A helical minibinder and its variants against shikimate kinase

The starting design is a 63-residue, three-helix minibinder that lays its first helix across a shikimate kinase from the Terrabacteria group. All structures here are predicted, and every verdict on binding is computed from their interfaces rather than measured.

Target sequence: MPKVLITGMSGTGKSSALRALAARGHRTVDTDTDEWSRWVTLPDGSRDWVWREEAIAELLAGHDEGALFVAGCRSNQGRFYPRRTHGPDAHGPGEHGAREHGAREHGAVEGRFDHVVLLSAPADVILARIRARTDNPYGKRPEERAAILNDLVTVEPLLRATATAEIDATAPLGQVVRRLEELIEDRRTRPR

Starting binder sequence: DKRLEERIKYFVRFLKQFGNEEILEILKKSIEETAKKSKDEKLREVLKQYIKAVDKLIEEVRQ

Co-folded model of the target and the binder:
Amino acid sequence: MPKVLITGMSGTGKSSALRALAARGHRTVDTDTDEWSRWVTLPDGSRDWVWREEAIAELLAGHDEGALFVAGCRSNQGRFYPRRTHGPDAHGPGEHGAREHGAREHGAVEGRFDHVVLLSAPADVILARIRARTDNPYGKRPEERAAILNDLVTVEPLLRATATAEIDATAPLGQVVRRLEELIEDRRTRPR
Amino acid sequence: DKRLEERIKYFVRFLKQFGNEEILEILKKSIEETAKKSKDEKLREVLKQYIKAVDKLIEEVRQ
Repeated sequence: MPKVLITGMSGTGKSSALRALAARGHRTVDTDTDEWSRWVTLPDGSRDWVWREEAIAELLAGHDEGALFVAGCRSNQGRFYPRRTHGPDAHGPGEHGAREHGAREHGAVEGRFDHVVLLSAPADVILARIRARTDNPYGKRPEERAAILNDLVTVEPLLRATATAEIDATAPLGQVVRRLEELIEDRRTRPR
Repeated sequence: DKRLEERIKYFVRFLKQFGNEEILEILKKSIEETAKKSKDEKLREVLKQYIKAVDKLIEEVRQ
């Protein structure tokens, strides 16, 4: 059954899209919660807010009916991306015979997303949306705006390079939701 | 400056999930193009630090 990750920077509407999908009867999980994420302390003493990997693995492996839409943007999410033998396989010739954990490694991680969808918008649209919102104060201070801009030219290109699909988040919400639903439909029945 | 260091660390953790030289090169090129086109010298300096971090990861993958 199709498993979709909806990812993207703050201000692109991941939560709104997810709520609309839930209202239409789809199974949805918002990972920006203590149920699905936790703080970890890294070896250098810094902290990161990351997915609870065991919980995500169980969710993906146990999902067996209908579509599943998961929203999030966390530094450890790439572990669950689909892998392909053609294209960007990183096992390079230089690693021949160095290790043989690849097959066991792939077999140990069965649960993966089928689609990774980037919700994207231009920086000016993102900043305008963050300035206008009243339910989340993040991004209104100059240093926070600088951080958002930095991420938009660093993290977002990474998300774009690794996504299976990209949706323009400047479109009306209903259109974004319909585009997401098209990913889980039979291609012969997809609207044109 | 400490905030920038934290953002770069976050970026590196994210990037390490994809330990694929091809993806790292694509990303490096994207950041380089943004830095080249930017009229903001402060942003260019920030992006050079990101590029250094990507280069370090490329070297690690090549080993």

At the centre of the interface, binder Phe14 sits between a target loop carrying Cys73, Arg74 and Ser75 and a helical surface carrying Val155, Leu158 and Leu159. Binder Tyr10, Phe11, Leu15 and Phe18 surround it. Along one edge, binder Lys9 and Arg13 form salt bridges with target Asp44 and Asp48, respectively, while binder Gln17 hydrogen-bonds to the backbone of target Arg79. The second and third helices add contacts between target Val153 and Thr162. Each design below mutates the parent sequence, meaning the best binder up to that point.

Tyr10Phe + Leu15Ile comes out behind the starting design in the prediction. The ring at binder position 10 still meets target Ser75 and Val155, and position 15 still meets target Leu158. The contacts do not explain the loss, although the missing hydroxyl or the weaker helix preference of a β-branched isoleucine could contribute.

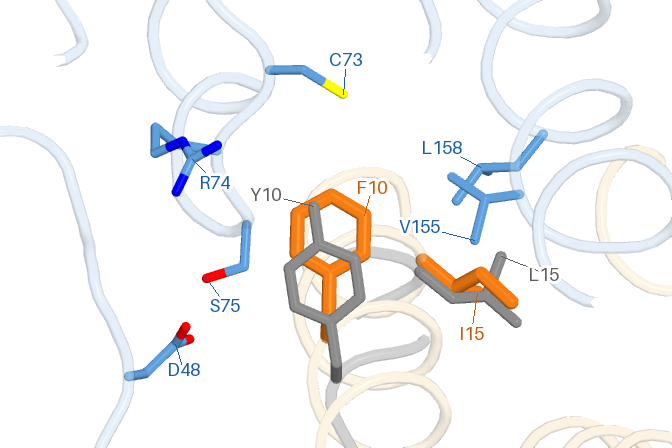
Tyr10Phe + Leu15Ile near target Ser75, Val155 and Leu158, with old side chains in gray, new ones in orange and target residues in blue. Throughout, dashed lines are the polar contacts of just the one model drawn; a bond that most other predictions lack is treated as absent in the text.

With Asn20Met, computed binding goes down sharply. Neither side chain in this binder loop keeps a steady hold on the target, yet the pose shifts and binder Lys9 loses its salt bridge to target Asp44. Asparagine readily adopts turn conformations, so it may help set the angle between the first two helices.

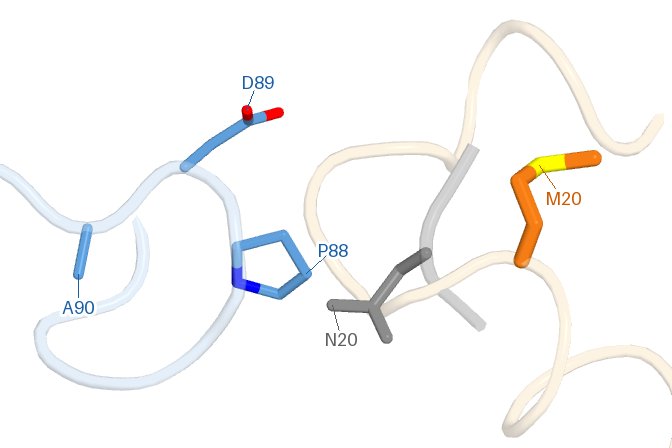
Asn20Met, shown with target Pro88, Asp89 and Ala90.

Leu15Tyr comes out far behind in the prediction. The original leucine rests against target Leu158, whereas the tyrosine variant cannot be placed reliably on the target. A plausible inference is that a long ring with a polar tip fits poorly into this nonpolar space.

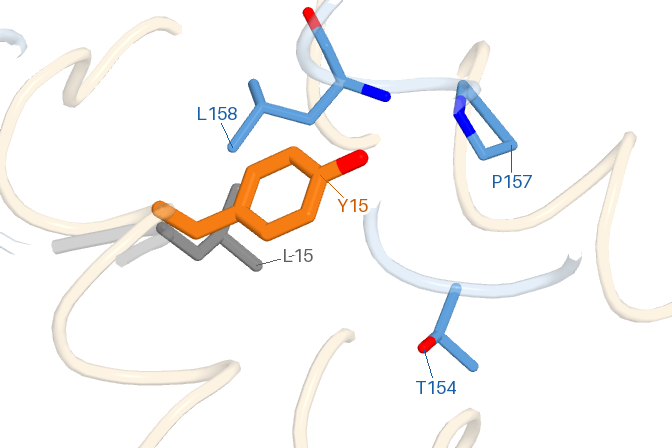
Leu15Tyr, shown with target Thr154, Pro157 and Leu158.

For Arg3Phe + Phe14Met, computed binding goes up, and this design becomes the parent sequence. Binder Arg3 only grazes target Glu143, but Phe3 lies against target Glu143, Glu144 and Ala147. Binder Met14 keeps target Arg74, Ser75, Val155 and Leu158 while giving up Cys73, Gln77 and Leu159. The added surface at position 3 may outweigh a smaller central contact, but the design does not separate the two effects.

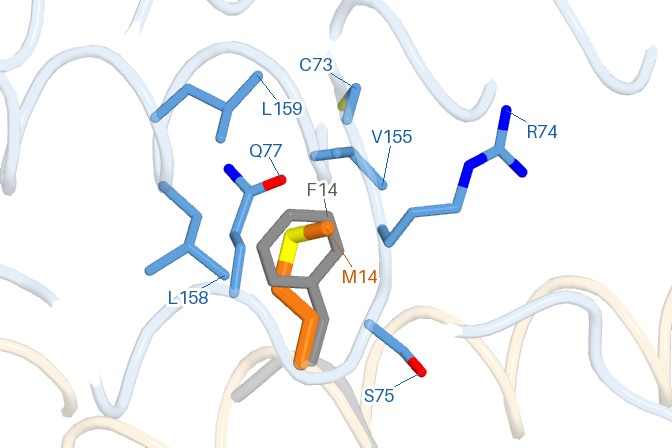
Phe14Met among target Cys73, Arg74, Ser75, Val155 and Leu158.

Phe11Gly + Ser30Ile sends computed binding far down. The binder's Phe11 ring covers target Thr154 and Val155, while glycine hardly reaches the latter. Binder Ile30 makes fuller contact with target Pro157 than serine does. Glycine may be costly, since it both removes nonpolar surface and tends to loosen a helix, though its effect is not isolated here.

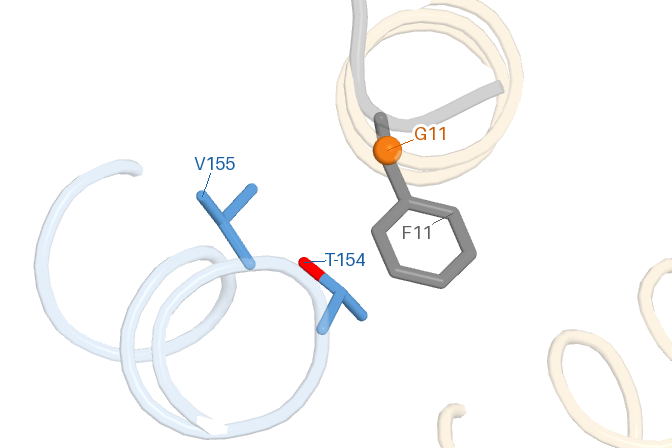
Phe11Gly beside target Thr154 and Val155.

Phe3Val comes out about level in the prediction, so the parent keeps Phe3. Valine loses the ring's contacts with target Glu143 and Glu144 and only brushes Ala147. Those contacts apparently count for little, which weakens the idea that the ring's surface explains the earlier gain.

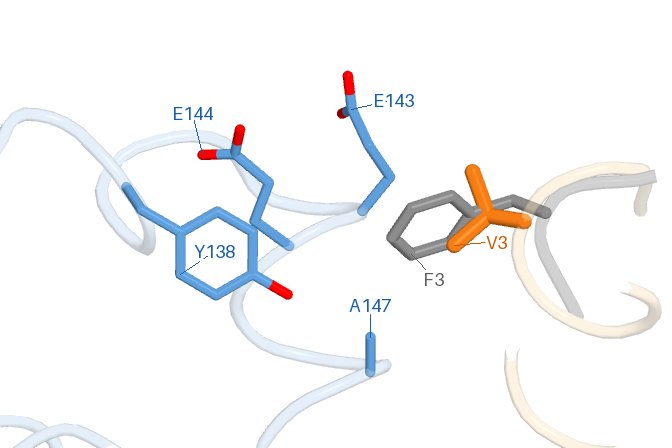
Phe3Val, shown with target Glu143, Glu144 and Ala147.

Tyr50Phe leaves computed binding essentially unchanged and is not carried forward. Both rings lie against target Thr154, and phenylalanine also meets target Asn150. In this parent, the hydroxyl on the binder's third helix seems dispensable.

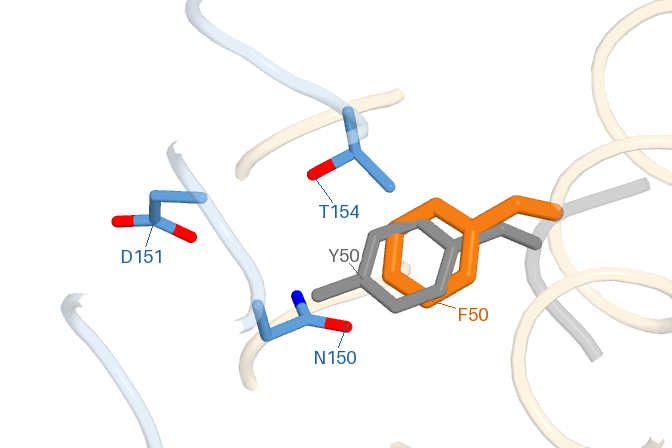
Tyr50Phe near target Asn150, Asp151 and Thr154.

With Leu15Met + Gln17Ser, the prediction is again a near tie, and the parent stands. Binder Met15 preserves the contact with target Leu158, as suits a flexible nonpolar chain. Binder Ser17 hydrogen-bonds to the backbone of target Ser75 and Gly78, and its own backbone bonds to that of target Arg79. This stretch of target backbone appears able to accept polar partners of different lengths.

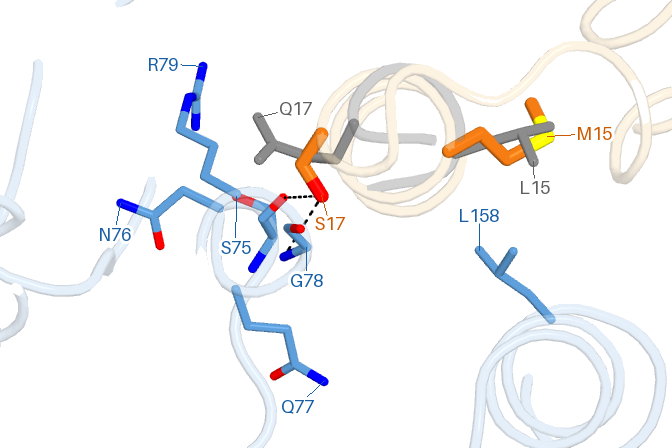
Leu15Met + Gln17Ser, shown with target Ser75, Gly78, Arg79 and Leu158.

Phe11Leu + Ile23Glu falls far behind in the prediction. In the parent, binder Phe11 meets target Thr154 and Val155, and binder Ile23 meets target Arg84 and Thr162. The variant has no dependable pose to compare. A charge at a partly buried position 23 could be costly, although the smaller side chain at position 11 cannot be ruled out from this design alone.

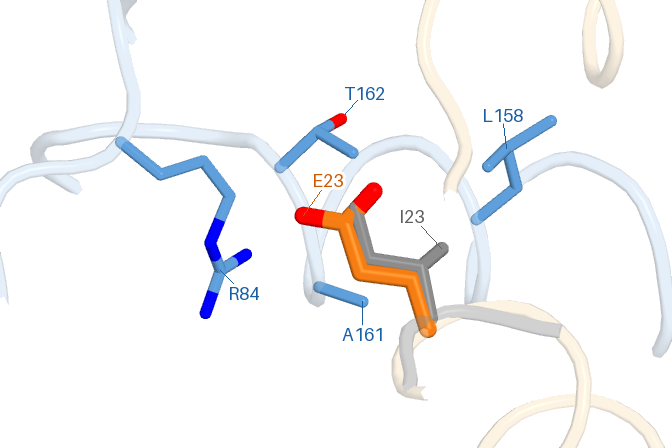
Ile23Glu laid onto the parent's pose, with target Arg84, Leu158, Ala161 and Thr162.

Leu4Val + Leu43Val holds computed binding about steady, and the parent is retained. The two leucines, in the binder's first and third helices, only skim target Asn150, and neither valine keeps a lasting contact. Shortening them presumably costs little because they offer the target so little to begin with.

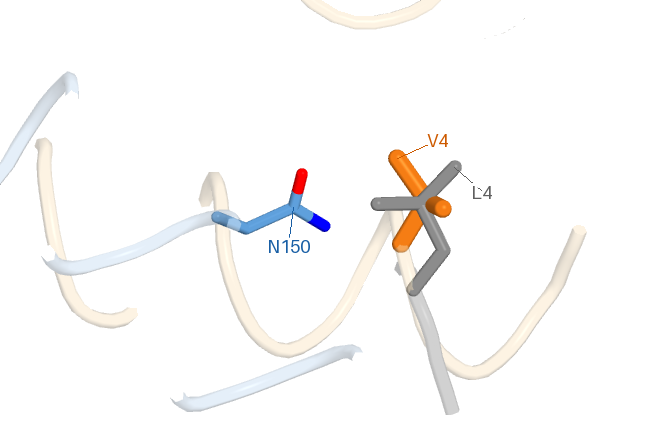
Leu4Val, shown with target Asn150.

For Lys9Tyr + Leu47Tyr, computed binding goes down. Binder Tyr9 lies against target Leu42 and Asp44 but cannot reproduce the lysine's salt bridge. In the third helix, binder Tyr47 firms up a marginal contact with target Val153. The added surface may fail to repay the lost charge pair, or the larger residue at position 47 may strain the helix bundle.

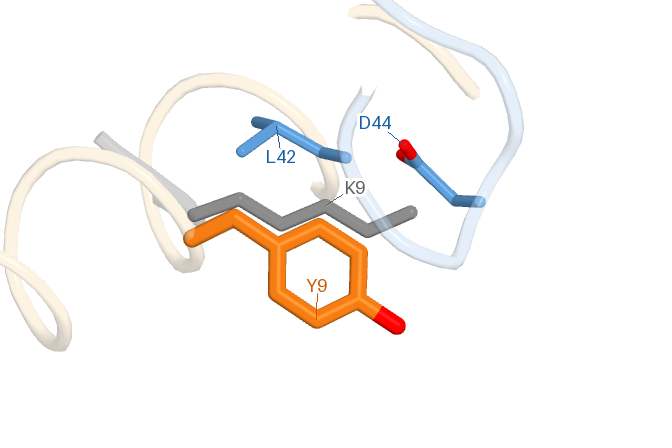
Lys9Tyr beside target Leu42 and Asp44.

Ile31Tyr + Val46Gln comes out behind the parent in the prediction. In the second helix, binder Tyr31 keeps the isoleucine's contact with target Thr154, adds a hydrogen bond to that residue's backbone and reaches target Pro157. Binder Gln46, like the valine, scarcely meets target Asn150. Elsewhere, binder Phe11 loses target Val155 and binder Met14 loses target Arg74, which suggests that the local gains come at the expense of the central fit.

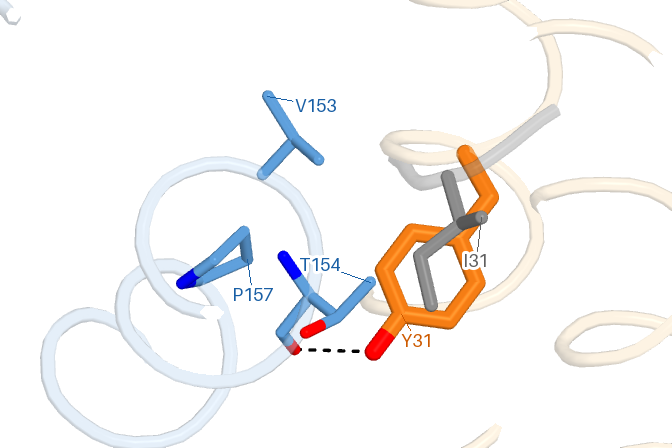
Ile31Tyr near target Val153, Thr154 and Pro157.

With Phe11His + Leu47Ala, computed binding drops steeply, and no trustworthy pose emerges. Histidine puts a polar ring where binder Phe11 covers target Thr154 and Val155. Binder Leu47 has only slight contact with target Val153 and Thr154, but trimming it to alanine could leave a gap between the binder's own helices. Either change could be responsible.

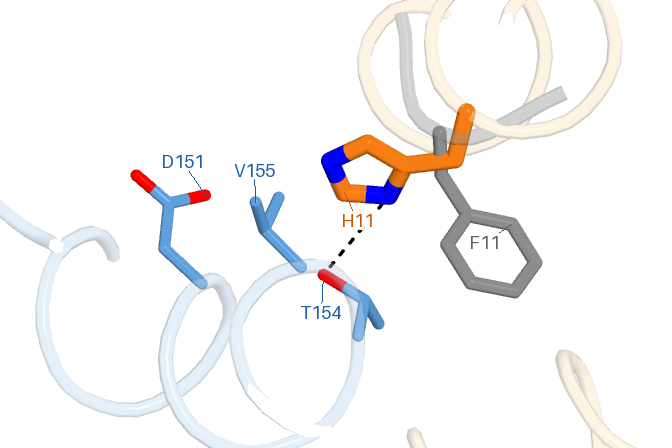
Phe11His, shown with target Asp151, Thr154 and Val155.

Met14Trp comes out ahead in the prediction and becomes the parent sequence. Binder Trp14 keeps all of the methionine's partners and regains target Cys73, Gln77 and Leu159. Nearby, binder Tyr10 now meets target Asp48 and binder Gln17 adds a hydrogen bond to the backbone of target Gly78, although binder Phe11 loses target Val155. As the only mutation, tryptophan earns the credit, probably because its broad indole ring fills the space between the target's loop and helix more completely than a slender methionine. The starting phenylalanine touches the same target residues, but the two rings are not compared in the same background.

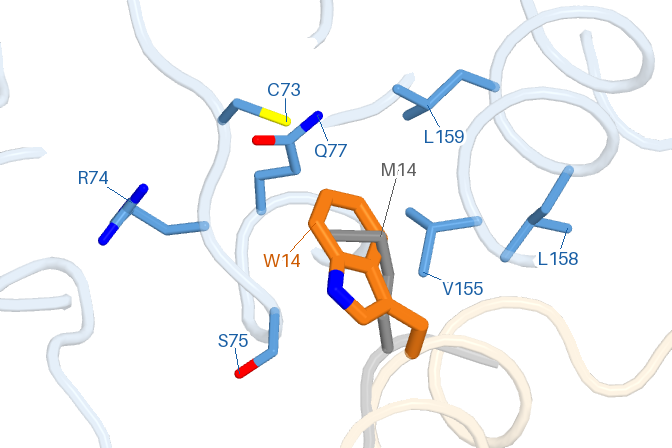
Met14Trp among target Cys73, Arg74, Ser75, Gln77, Val155, Leu158 and Leu159.

For Phe11Leu + Leu27Val, computed binding goes up, and both mutations pass into the parent sequence. Binder Leu11 meets target Thr154 and Val155, where the phenylalanine in this background meets only Thr154. In the second helix, binder Val27 keeps target Leu158 and lets go of Pro157. Two smaller side chains may allow the helices to settle around the bulky Trp14. Since leucine is acceptable at position 11 here, suspicion for the earlier failure of Phe11Leu + Ile23Glu shifts toward the glutamate, though the parents differ.

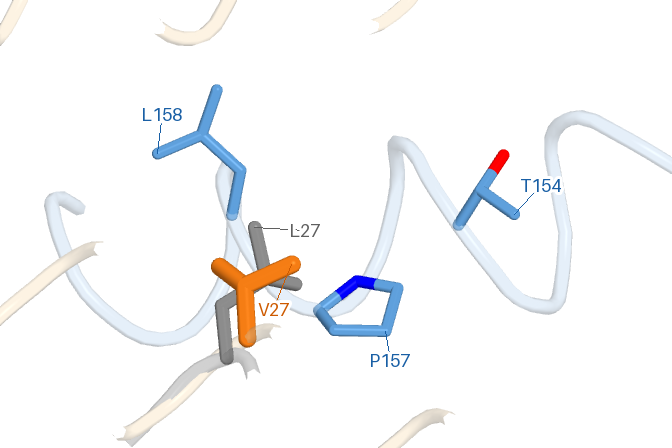
Leu27Val near target Thr154, Pro157 and Leu158.

Leu11Phe + Val46Ile finishes roughly even with the parent in the prediction and is not kept. The restored binder Phe11 covers target Thr154 and Val155 just as leucine does, while binder Ile46 loses the valine's faint touch on target Asn150. Binder Tyr50 also loses a hydrogen bond to that asparagine. Position 11 seems to take either nonpolar residue, which hints that Val27 matters to the preceding gain without proving it.

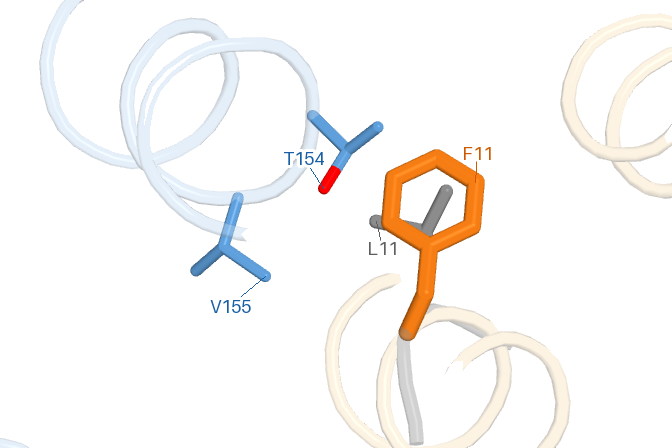
Leu11Phe beside target Thr154 and Val155.

Leu11Gly + Arg13Glu comes out behind in the prediction. Binder Gly11 retains only a trace of the contact with target Thr154 and Val155. Binder Glu13 still lies against target Leu42, but the salt bridge to target Asp48 is gone, and binder Gln17 loses its hold on target Gly78. Both mutations have plausible costs, as one uncovers a nonpolar patch and the other brings a negative charge to an acidic edge.

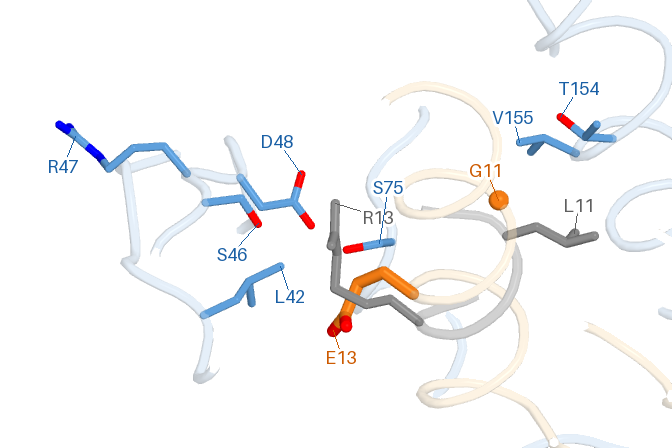
Leu11Gly + Arg13Glu, shown with target Leu42, Asp48, Thr154 and Val155.

The best design overall is the one produced by Phe11Leu + Leu27Val. It differs from the start by Arg3Phe + Phe11Leu + Phe14Trp + Leu27Val, comes out far ahead of it in the prediction, and has a confidently modelled interface.

Final binder sequence: DKFLEERIKYLVRWLKQFGNEEILEIVKKSIEETAKKSKDEKLREVLKQYIKAVDKLIEEVRQ

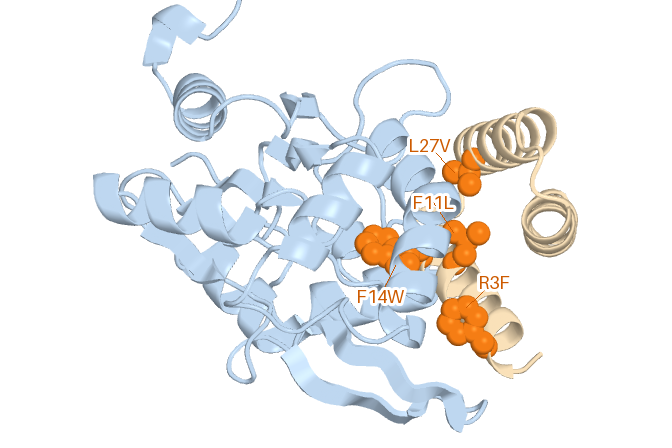
The whole final complex, with the target in pale blue, the binder in pale orange and the side chains that differ from the start as orange spheres.

Against this target, the predictions favor a first helix that places a large nonpolar side chain at position 14, between the target's Cys73 to Ser75 loop and its Val155, Leu158 and Leu159. Tryptophan does better there than methionine. Around it, the favored binders carry leucine or phenylalanine at position 11 over target Thr154 and Val155, and leucine or methionine at position 15 against target Leu158. They keep Tyr10 and Phe18, although the latter is never varied. At the rim, they offer positive charges at positions 9 and 13 to target Asp44 and Asp48, and glutamine or serine at position 17 to the backbone around target Gly78. The binder's second helix supports this face with compact nonpolar residues at positions 23, 27 and 31, while positions 3, 4, 43 and 50 tolerate the nonpolar replacements tried.

The clearest things to avoid, each predicted to be very costly on its own, are tyrosine at binder position 15 and methionine in place of the loop residue Asn20. Evidence from paired mutations also argues against glycine or histidine at position 11, glutamate at 13 or 23, loss of the lysine at 9, and tyrosine at 31 or 47. Extra contacts at the periphery do not in themselves raise computed binding, and the predictions favor designs that fill the central pocket while leaving its nonpolar surround and charge pairs intact.